Mutations in an antibody Fv modelled against a plasmid maintenance system killer protein

The binder covered a helix and an adjoining loop and strand on the plasmid maintenance system killer protein from the Terrabacteria group, a surface mixing acidic and hydrophobic side chains. All structures and outcomes were model predictions, and experiments might show different effects on binding.

Target sequence: MAFERQAYKRLDILEAAPNKEALMQLPSNRFEALSGDRKGQYSIRINNKWRICFNWPDDSPTPFNIEIVDYH

Starting design: VH: EVQLLESGGGLVQPGGSLRLSCAASGFTLGLYAMNWVRQAPGKGLEWVSSISYTGAIIYYADSVKGRFTISRDNSKNTLYLQMNSLRAEDTAVYYCAGGPSSSYFPVWGQGTTVTVSS VL: DIQMTQSPSSLSASVGDRVTITCRSSQRIGKYLNWYQQKPGKAPKLLIFVASKLQSGVPSRFRGSGSETDFTLTISGLQPEDSATYYCQQSYRGILTFGGGTKVEIK

This is the structural model for those sequences.
Amino acid sequence: MAFERQAYKRLDILEAAPNKEALMQLPSNRFEALSGDRKGQYSIRINNKWRICFNWPDDSPTPFNIEIVDYH
Amino acid sequence: EVQLLESGGGLVQPGGSLRLSCAASGFTLGLYAMNWVRQAPGKGLEWVSSISYTGAIIYYADSVKGRFTISRDNSKNTLYLQMNSLRAEDTAVYYCAGGPSSSYFPVWGQGTTVTVSS
Amino acid sequence: DIQMTQSPSSLSASVGDRVTITCRSSQRIGKYLNWYQQKPGKAPKLLIFVASKLQSGVPSRFRGSGSETDFTLTISGLQPEDSATYYCQQSYRGILTFGGGTKVEIK
Repeated sequence: MAFERQAYKRLDILEAAPNKEALMQLPSNRFEALSGDRKGQYSIRINNKWRICFNWPDDSPTPFNIEIVDYH
Repeated sequence: EVQLLESGGGLVQPGGSLRLSCAASGFTLGLYAMNWVRQAPGKGLEWVSSISYTGAIIYYADSVKGRFTISRDNSKNTLYLQMNSLRAEDTAVYYCAGGPSSSYFPVWGQGTTVTVSS
Repeated sequence: DIQMTQSPSSLSASVGDRVTITCRSSQRIGKYLNWYQQKPGKAPKLLIFVASKLQSGVPSRFRGSGSETDFTLTISGLQPEDSATYYCQQSYRGILTFGGGTKVEIK
């Protein structure tokens, strides 16, 4: 219940954002550029355990490959 | 148990309209990115449309753009496809499909058949 | 739009054979490609996601590989229940596309 509400709120923030720079400007997102196997992706925080990962290159009007991941 | 069930298929004449529904049970639809995928008789899979978790991000295949409208009502755990100006080439089995990721579809419905014929 | 070209369109093989299906994209898509199996009269079933990750419950004889434009699905030790049509699907950007499919038949 609590996780689902937290996840949906963060998804709402992601989907409403006009670009990835807007995500960077909200400190609670804890926006990160990812490396390794996820190089080219970014993440924003749901809670201490979970993040939302996605792709958003400058020439894309929207994020894509959106996924909720366990992020210890 | 996680399930998707399509309904609303049937026989319709060219130029007609149909509304497909996809009822989700056993999970919260708002945490799934959702899609419609169709398959004409004896043919391959064709992606039709996608809708993001909240509904703010929507994409359509060029073949249906302007004629079909995808929507969702997360409070009713239901996905929809409004199909207008139907053509013979829209004849297919229509599946709803999706999952916790917007990239791949681990969950599929059983399909509903749409036949567009004079 | 990203077009996916699958080959062969059909093949026939014996139980125990190694079968390879290829999928080529019209542009570079990273590892954002998935594989599905479909048996007659049934909905597709996810096999492989993100080029090479095996979906839960899928036998380990299925293996995905490749990146960017060239991808393969390999079935090592073909079984009778693997008779099906296989589709690749790209998920790069907002428009999704499937390959044309590969029908696998048992001799």

Numbering runs sequentially along each chain, without an antibody scheme. Binder residues are marked VH or VL. Each round began from the working design, the best so far, and was compared with it.

Round 1. VH Tyr53 to Trp changed a CDR-H2 residue that packed against target Leu11, Glu15 and Ile66 and hydrogen-bonded to the Ile66 backbone. The mutant was superior by the score and became the working design. Trp gave up that bond and the Glu15 packing but still lay against Leu11 and Ile66, and VH Pro100 gained a backbone bond with target Ile68. The larger ring probably suited this hydrophobic patch.

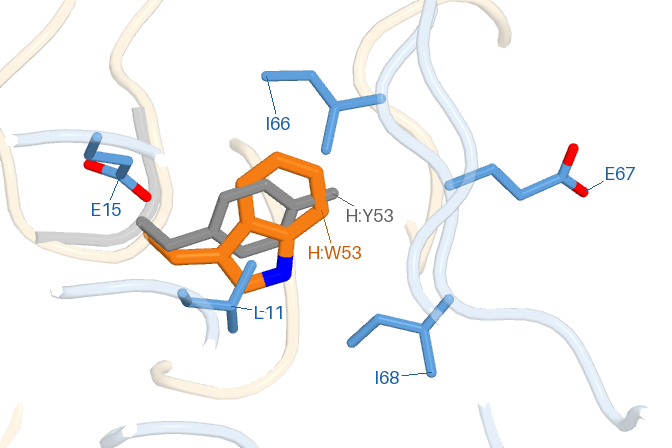
VH Tyr53 to Trp beside target Leu11, Glu15 and Ile66, with the old side chain gray, the new one orange and target residues blue. Throughout, dashed lines are the polar contacts of just the one model drawn; a bond that most other predictions lack is treated as absent in the text.

Round 2. VL Ser91 to Gly altered a CDR-L3 residue hydrogen-bonded to target Asn65. The mutation was expected to hurt and was dropped. Gly only grazed Asn65, and VH Ser103 stopped packing there, suggesting that the hydroxyl helped organize the contacts around this amide.

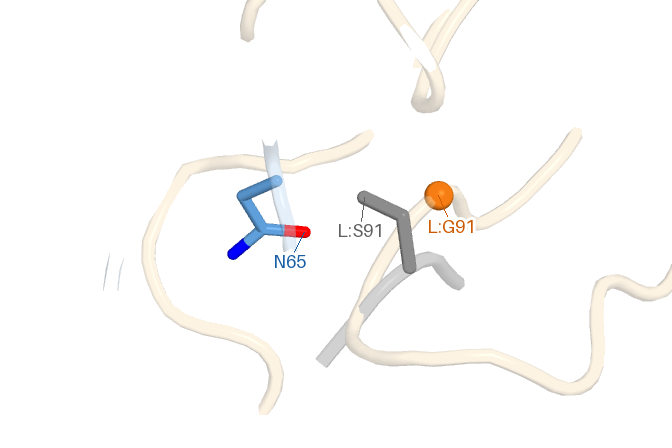
VL Ser91 to Gly beside target Asn65.

Round 3. VL Tyr92 to Ile replaced a CDR-L3 ring that only brushed target Phe64 and Asn65. The score was essentially unchanged, and Tyr stayed. Ile met Phe64 just as lightly, so one marginal contact had apparently replaced another.

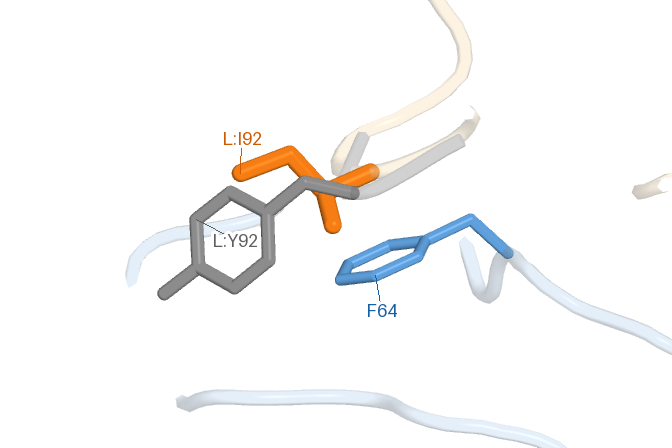
VL Tyr92 to Ile beside target Phe64.

Round 4. VH Ser102 to Gly removed a CDR-H3 hydroxyl that bonded to the backbone of target Asn65 and Ile66. This design was inferior by the score and was set aside. Only the backbone-to-backbone bond with Ile66 survived, so the hydroxyl had probably helped fasten the loop.

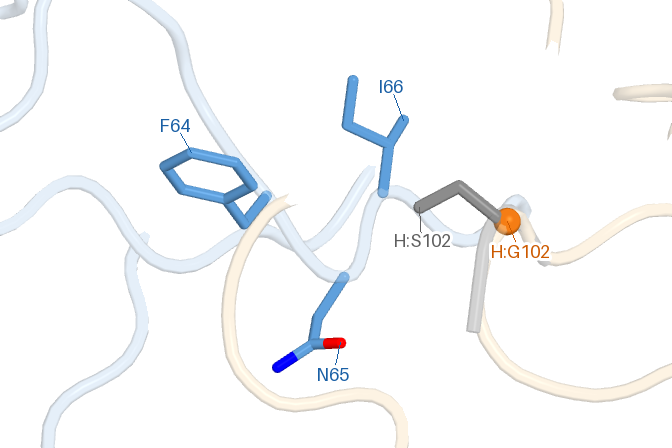
VH Ser102 to Gly beside target Phe64, Asn65 and Ile66.

Round 5. VH Thr28 to Glu was paired with VL Arg93 to Asn. The CDR-H1 threonine packed against and hydrogen-bonded to target Glu4, while the CDR-L3 arginine formed a salt bridge with target Asp59 and rested on Phe64. Together the mutations were expected to hurt, and neither was kept. Both new residues made only glancing contact. Placing an acid near Glu4 and losing the salt bridge were both plausible costs.

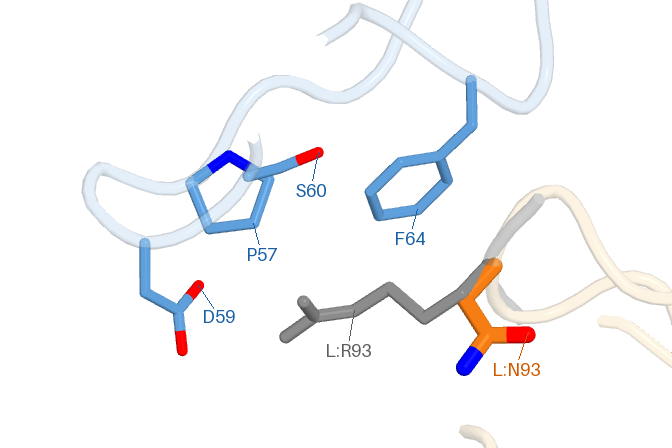
VL Arg93 to Asn beside target Asp59 and Phe64.

Round 6. VH Ser52 to Asn changed a CDR-H2 residue that hydrogen-bonded to and packed against target Glu15. The result was far inferior by the score, so Ser remained. Asn kept a hydrogen bond but lost the packing, and the distant salt bridges from VL Lys31 and Lys53 to target Asp37 disappeared. The amide may have shifted the pose, although the local contacts did not explain so large a penalty.

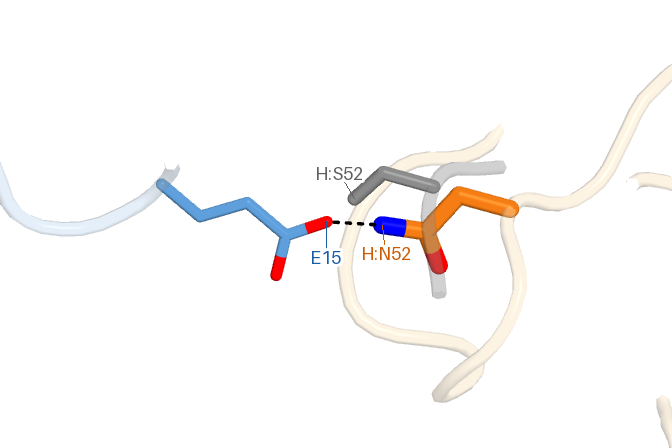
VH Ser52 to Asn beside target Glu15.

Round 7. VL Arg93 to Ser tested the partner of target Asp59 and Phe64 on its own. It was expected to hurt and was not retained. Ser made no salt bridge and scarcely reached Phe64. Like Asn, it lacked the charge and length that probably let Arg engage both.

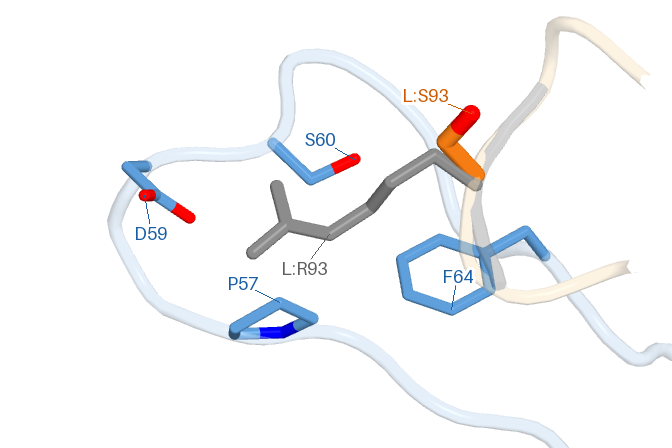
VL Arg93 to Ser beside target Asp59 and Phe64.

Round 8. VL Tyr92 to Trp revisited the light contact with target Phe64 and Asn65. Superior by the score, this became the working design. Trp packed against Phe64, its broader ring apparently spanning a gap that Tyr and Ile had left open.

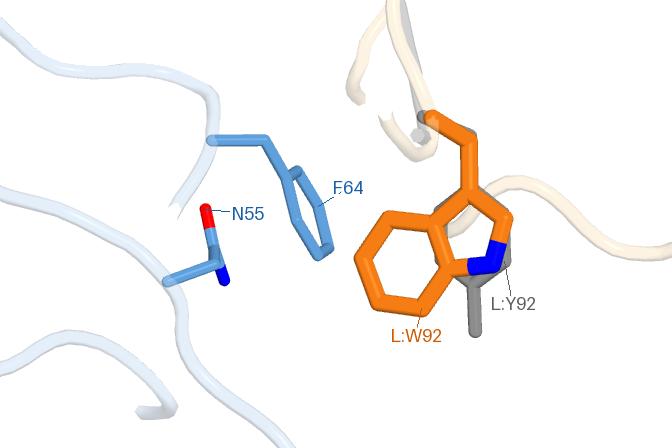
VL Tyr92 to Trp beside target Asn55 and Phe64.

Round 9. VH Ala56 to Gln accompanied VH Pro100 to Tyr. The CDR-H2 alanine grazed target Glu15, and the CDR-H3 proline shared a backbone bond with target Ile68. The pair was expected to help, and both entered the working design. Gln hydrogen-bonded to target Asp12 and, through its backbone, to Glu15, while packing against Glu15 and Ala16. Tyr kept the backbone bond and added packing on Ile68. These gains probably outweighed a lost bond from VH Ser101 to target Ile66, but the credit could not be divided.

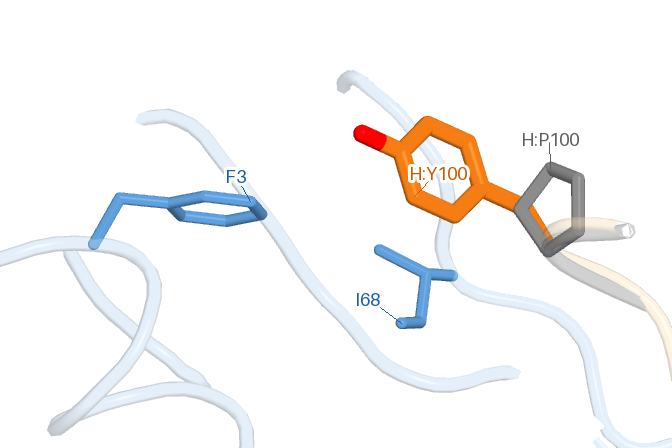
VH Pro100 to Tyr beside target Phe3 and Ile68.

Round 10. VH Thr54 to Asn was combined with VL Tyr32 to Leu. The CDR-H2 threonine packed against target Tyr8, Leu11, Asp12 and Glu15 and hydrogen-bonded to Glu15. The CDR-L1 tyrosine lay against target Asn55 and Asn65, bonding to the former. By the score the combination was far inferior, and it was discarded. The complex could not be placed reliably, leaving the new contacts and the responsible mutation unknown.

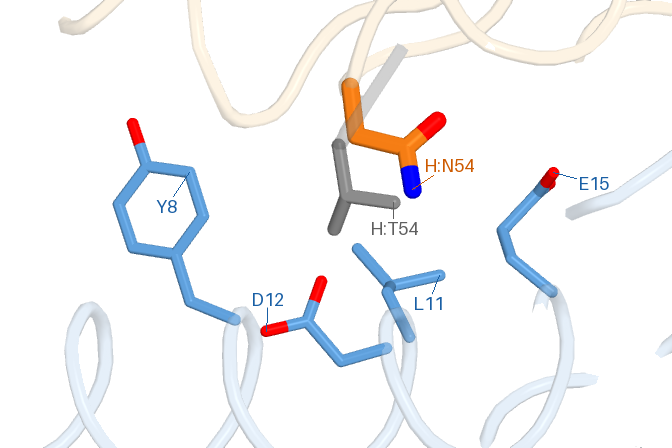
VH Thr54 to Asn beside target Tyr8, Leu11, Asp12 and Glu15.

Round 11. VH Leu31 to Gly and VH Tyr104 to Phe were made together. The CDR-H1 leucine packed against target Phe3 and Glu4, and the CDR-H3 tyrosine packed against and hydrogen-bonded to target Glu67. The pair was expected to hurt greatly and was rejected. Gly made no stable contact, Phe kept only the packing, and both salt bridges to target Asp37 vanished. Either the missing side chain or the missing hydroxyl could have loosened the interface.

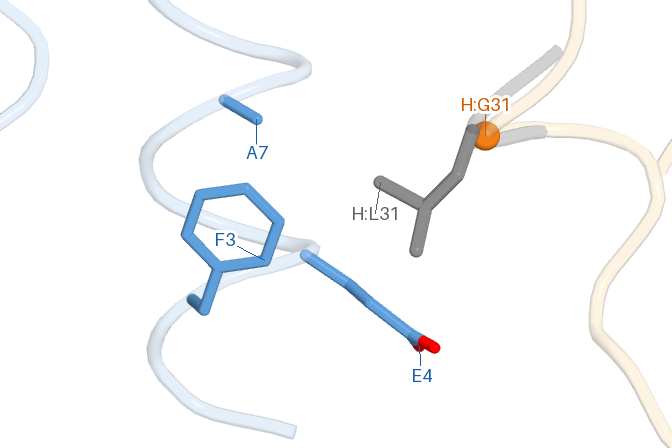
VH Leu31 to Gly beside target Phe3, Glu4 and Ala7.

Round 12. VH Gly30 to Ser added a side chain where CDR-H1 skimmed target Tyr8. No appreciable change in the score followed, and Gly stayed. Ser packed against Tyr8, but VH Thr54 lost its packing on target Leu11, perhaps cancelling the gain.

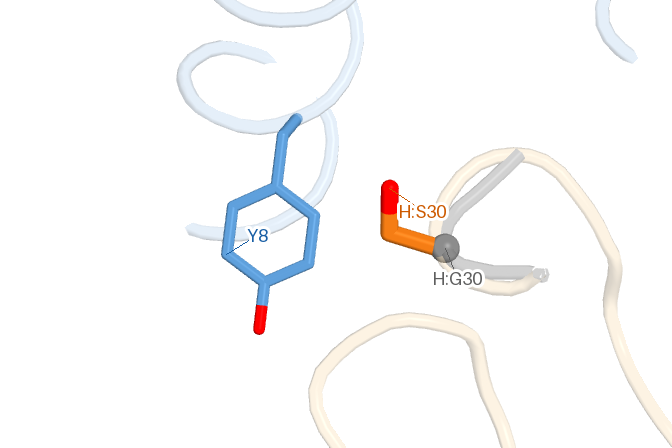
VH Gly30 to Ser beside target Tyr8.

Round 13. VH Ser52 to Met and VH Tyr59 to Phe removed the CDR-H2 hydroxyls bonded to target Glu15 and Thr62, respectively. The pair was expected to make little difference and was not adopted. Met kept the packing on Glu15 that Asn had lost, while Phe only brushed Thr62. A new bond from the VH Gly55 backbone to Glu15 may have compensated for the lost bonds.

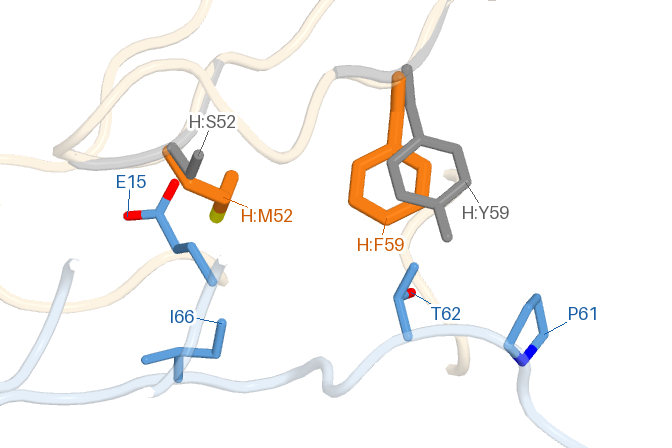
VH Ser52 to Met and VH Tyr59 to Phe beside target Glu15 and Thr62.

Round 14. VH Thr54 to Ser was paired with VL Lys31 to Asn. The threonine nestled against the target helix from Tyr8 to Glu15, and the CDR-L1 lysine bound target Asp37 through a salt bridge and a bond to its backbone. This design proved far inferior by the score and was abandoned. Ser kept the hydrogen bonds to Glu15 but none of the packing, and Asn made no lasting contact. The lost methyl group, the lost charge or both could have been responsible.

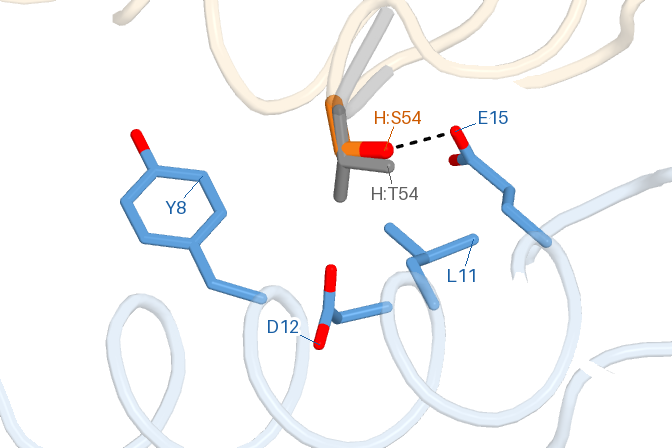
VH Thr54 to Ser beside target Tyr8, Leu11, Asp12 and Glu15.

Round 15. VH Ser101 to Ala changed a CDR-H3 residue resting on target Glu67. The score held about level, so Ser was retained. Ala packed likewise, and the hydroxyl, unbonded to the target since round 9, appeared dispensable.

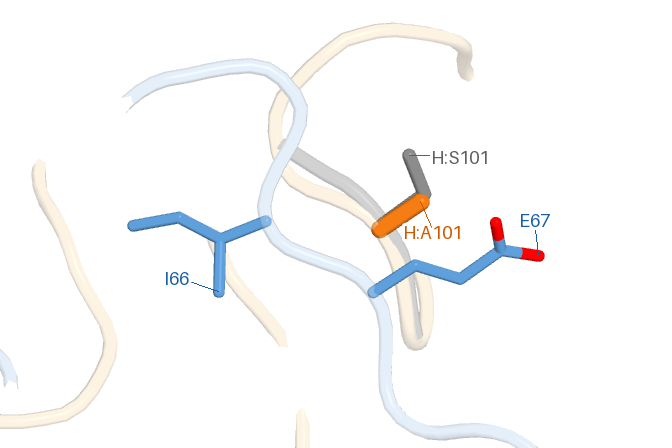
VH Ser101 to Ala beside target Ile66 and Glu67.

Round 16. VH Ser102 to Arg again replaced the hydroxyl bonded to the backbone of target Asn65 and Ile66. The mutation was expected to hurt and was left out. Arg packed against Ile66 and kept the backbone-to-backbone bond, but lost the side-chain bonds, as Gly had. Neighbouring contacts with target Asn65 also weakened, suggesting that extra bulk could not replace a well-placed hydroxyl.

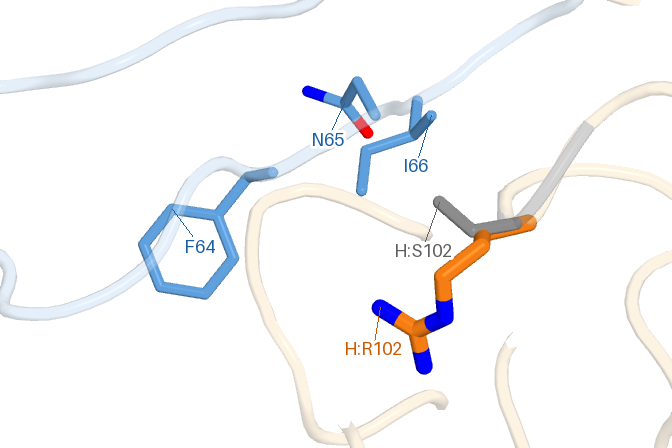
VH Ser102 to Arg beside target Phe64, Asn65 and Ile66.

The best design was that of round 9, carrying VH Tyr53 to Trp, Ala56 to Gln and Pro100 to Tyr, and VL Tyr92 to Trp. It was far superior to the start by the score, with a confidently predicted interface.

Final design: VH: EVQLLESGGGLVQPGGSLRLSCAASGFTLGLYAMNWVRQAPGKGLEWVSSISWTGQIIYYADSVKGRFTISRDNSKNTLYLQMNSLRAEDTAVYYCAGGYSSSYFPVWGQGTTVTVSS VL: DIQMTQSPSSLSASVGDRVTITCRSSQRIGKYLNWYQQKPGKAPKLLIFVASKLQSGVPSRFRGSGSETDFTLTISGLQPEDSATYYCQQSWRGILTFGGGTKVEIK

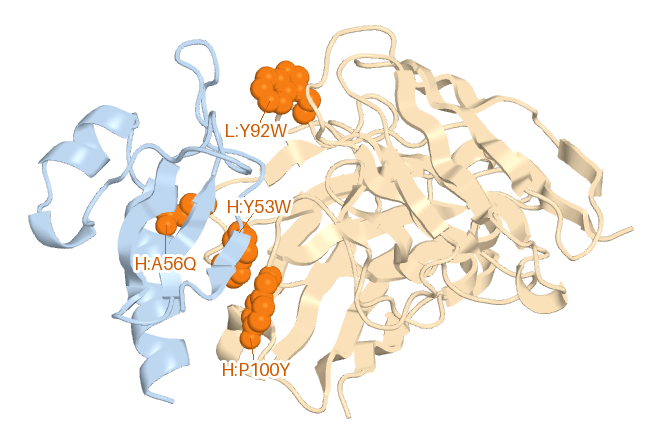
The final complex, with the target pale blue, the binder pale orange and side chains that differ from the start as orange spheres.

Overall, the predictions favored large aromatic side chains on the target's hydrophobic patches: VH Trp53 against Leu11, Ile66 and Ile68, and VL Trp92 against Phe64. They favored small hydroxyl-bearing residues, VH Ser102 and VL Ser91, around target Asn65 and Ile66, and a long cation, VL Arg93, opposite Asp59. VH Gln56 and Tyr100 were favored as a pair, extending coverage at target Asp12, Ala16 and Ile68.

Evidence from paired mutations alone supported keeping VH Thr54 and Leu31 against the helix, VH Tyr104 at target Glu67, VL Tyr32 at Asn55 and VL Lys31 at Asp37. VH positions 30 and 101 tolerated the small substitutions tried. The predictions disfavored Asn at VH 52, Gly at VL 91, Gly or Arg at VH 102, and a short neutral side chain at VL 93.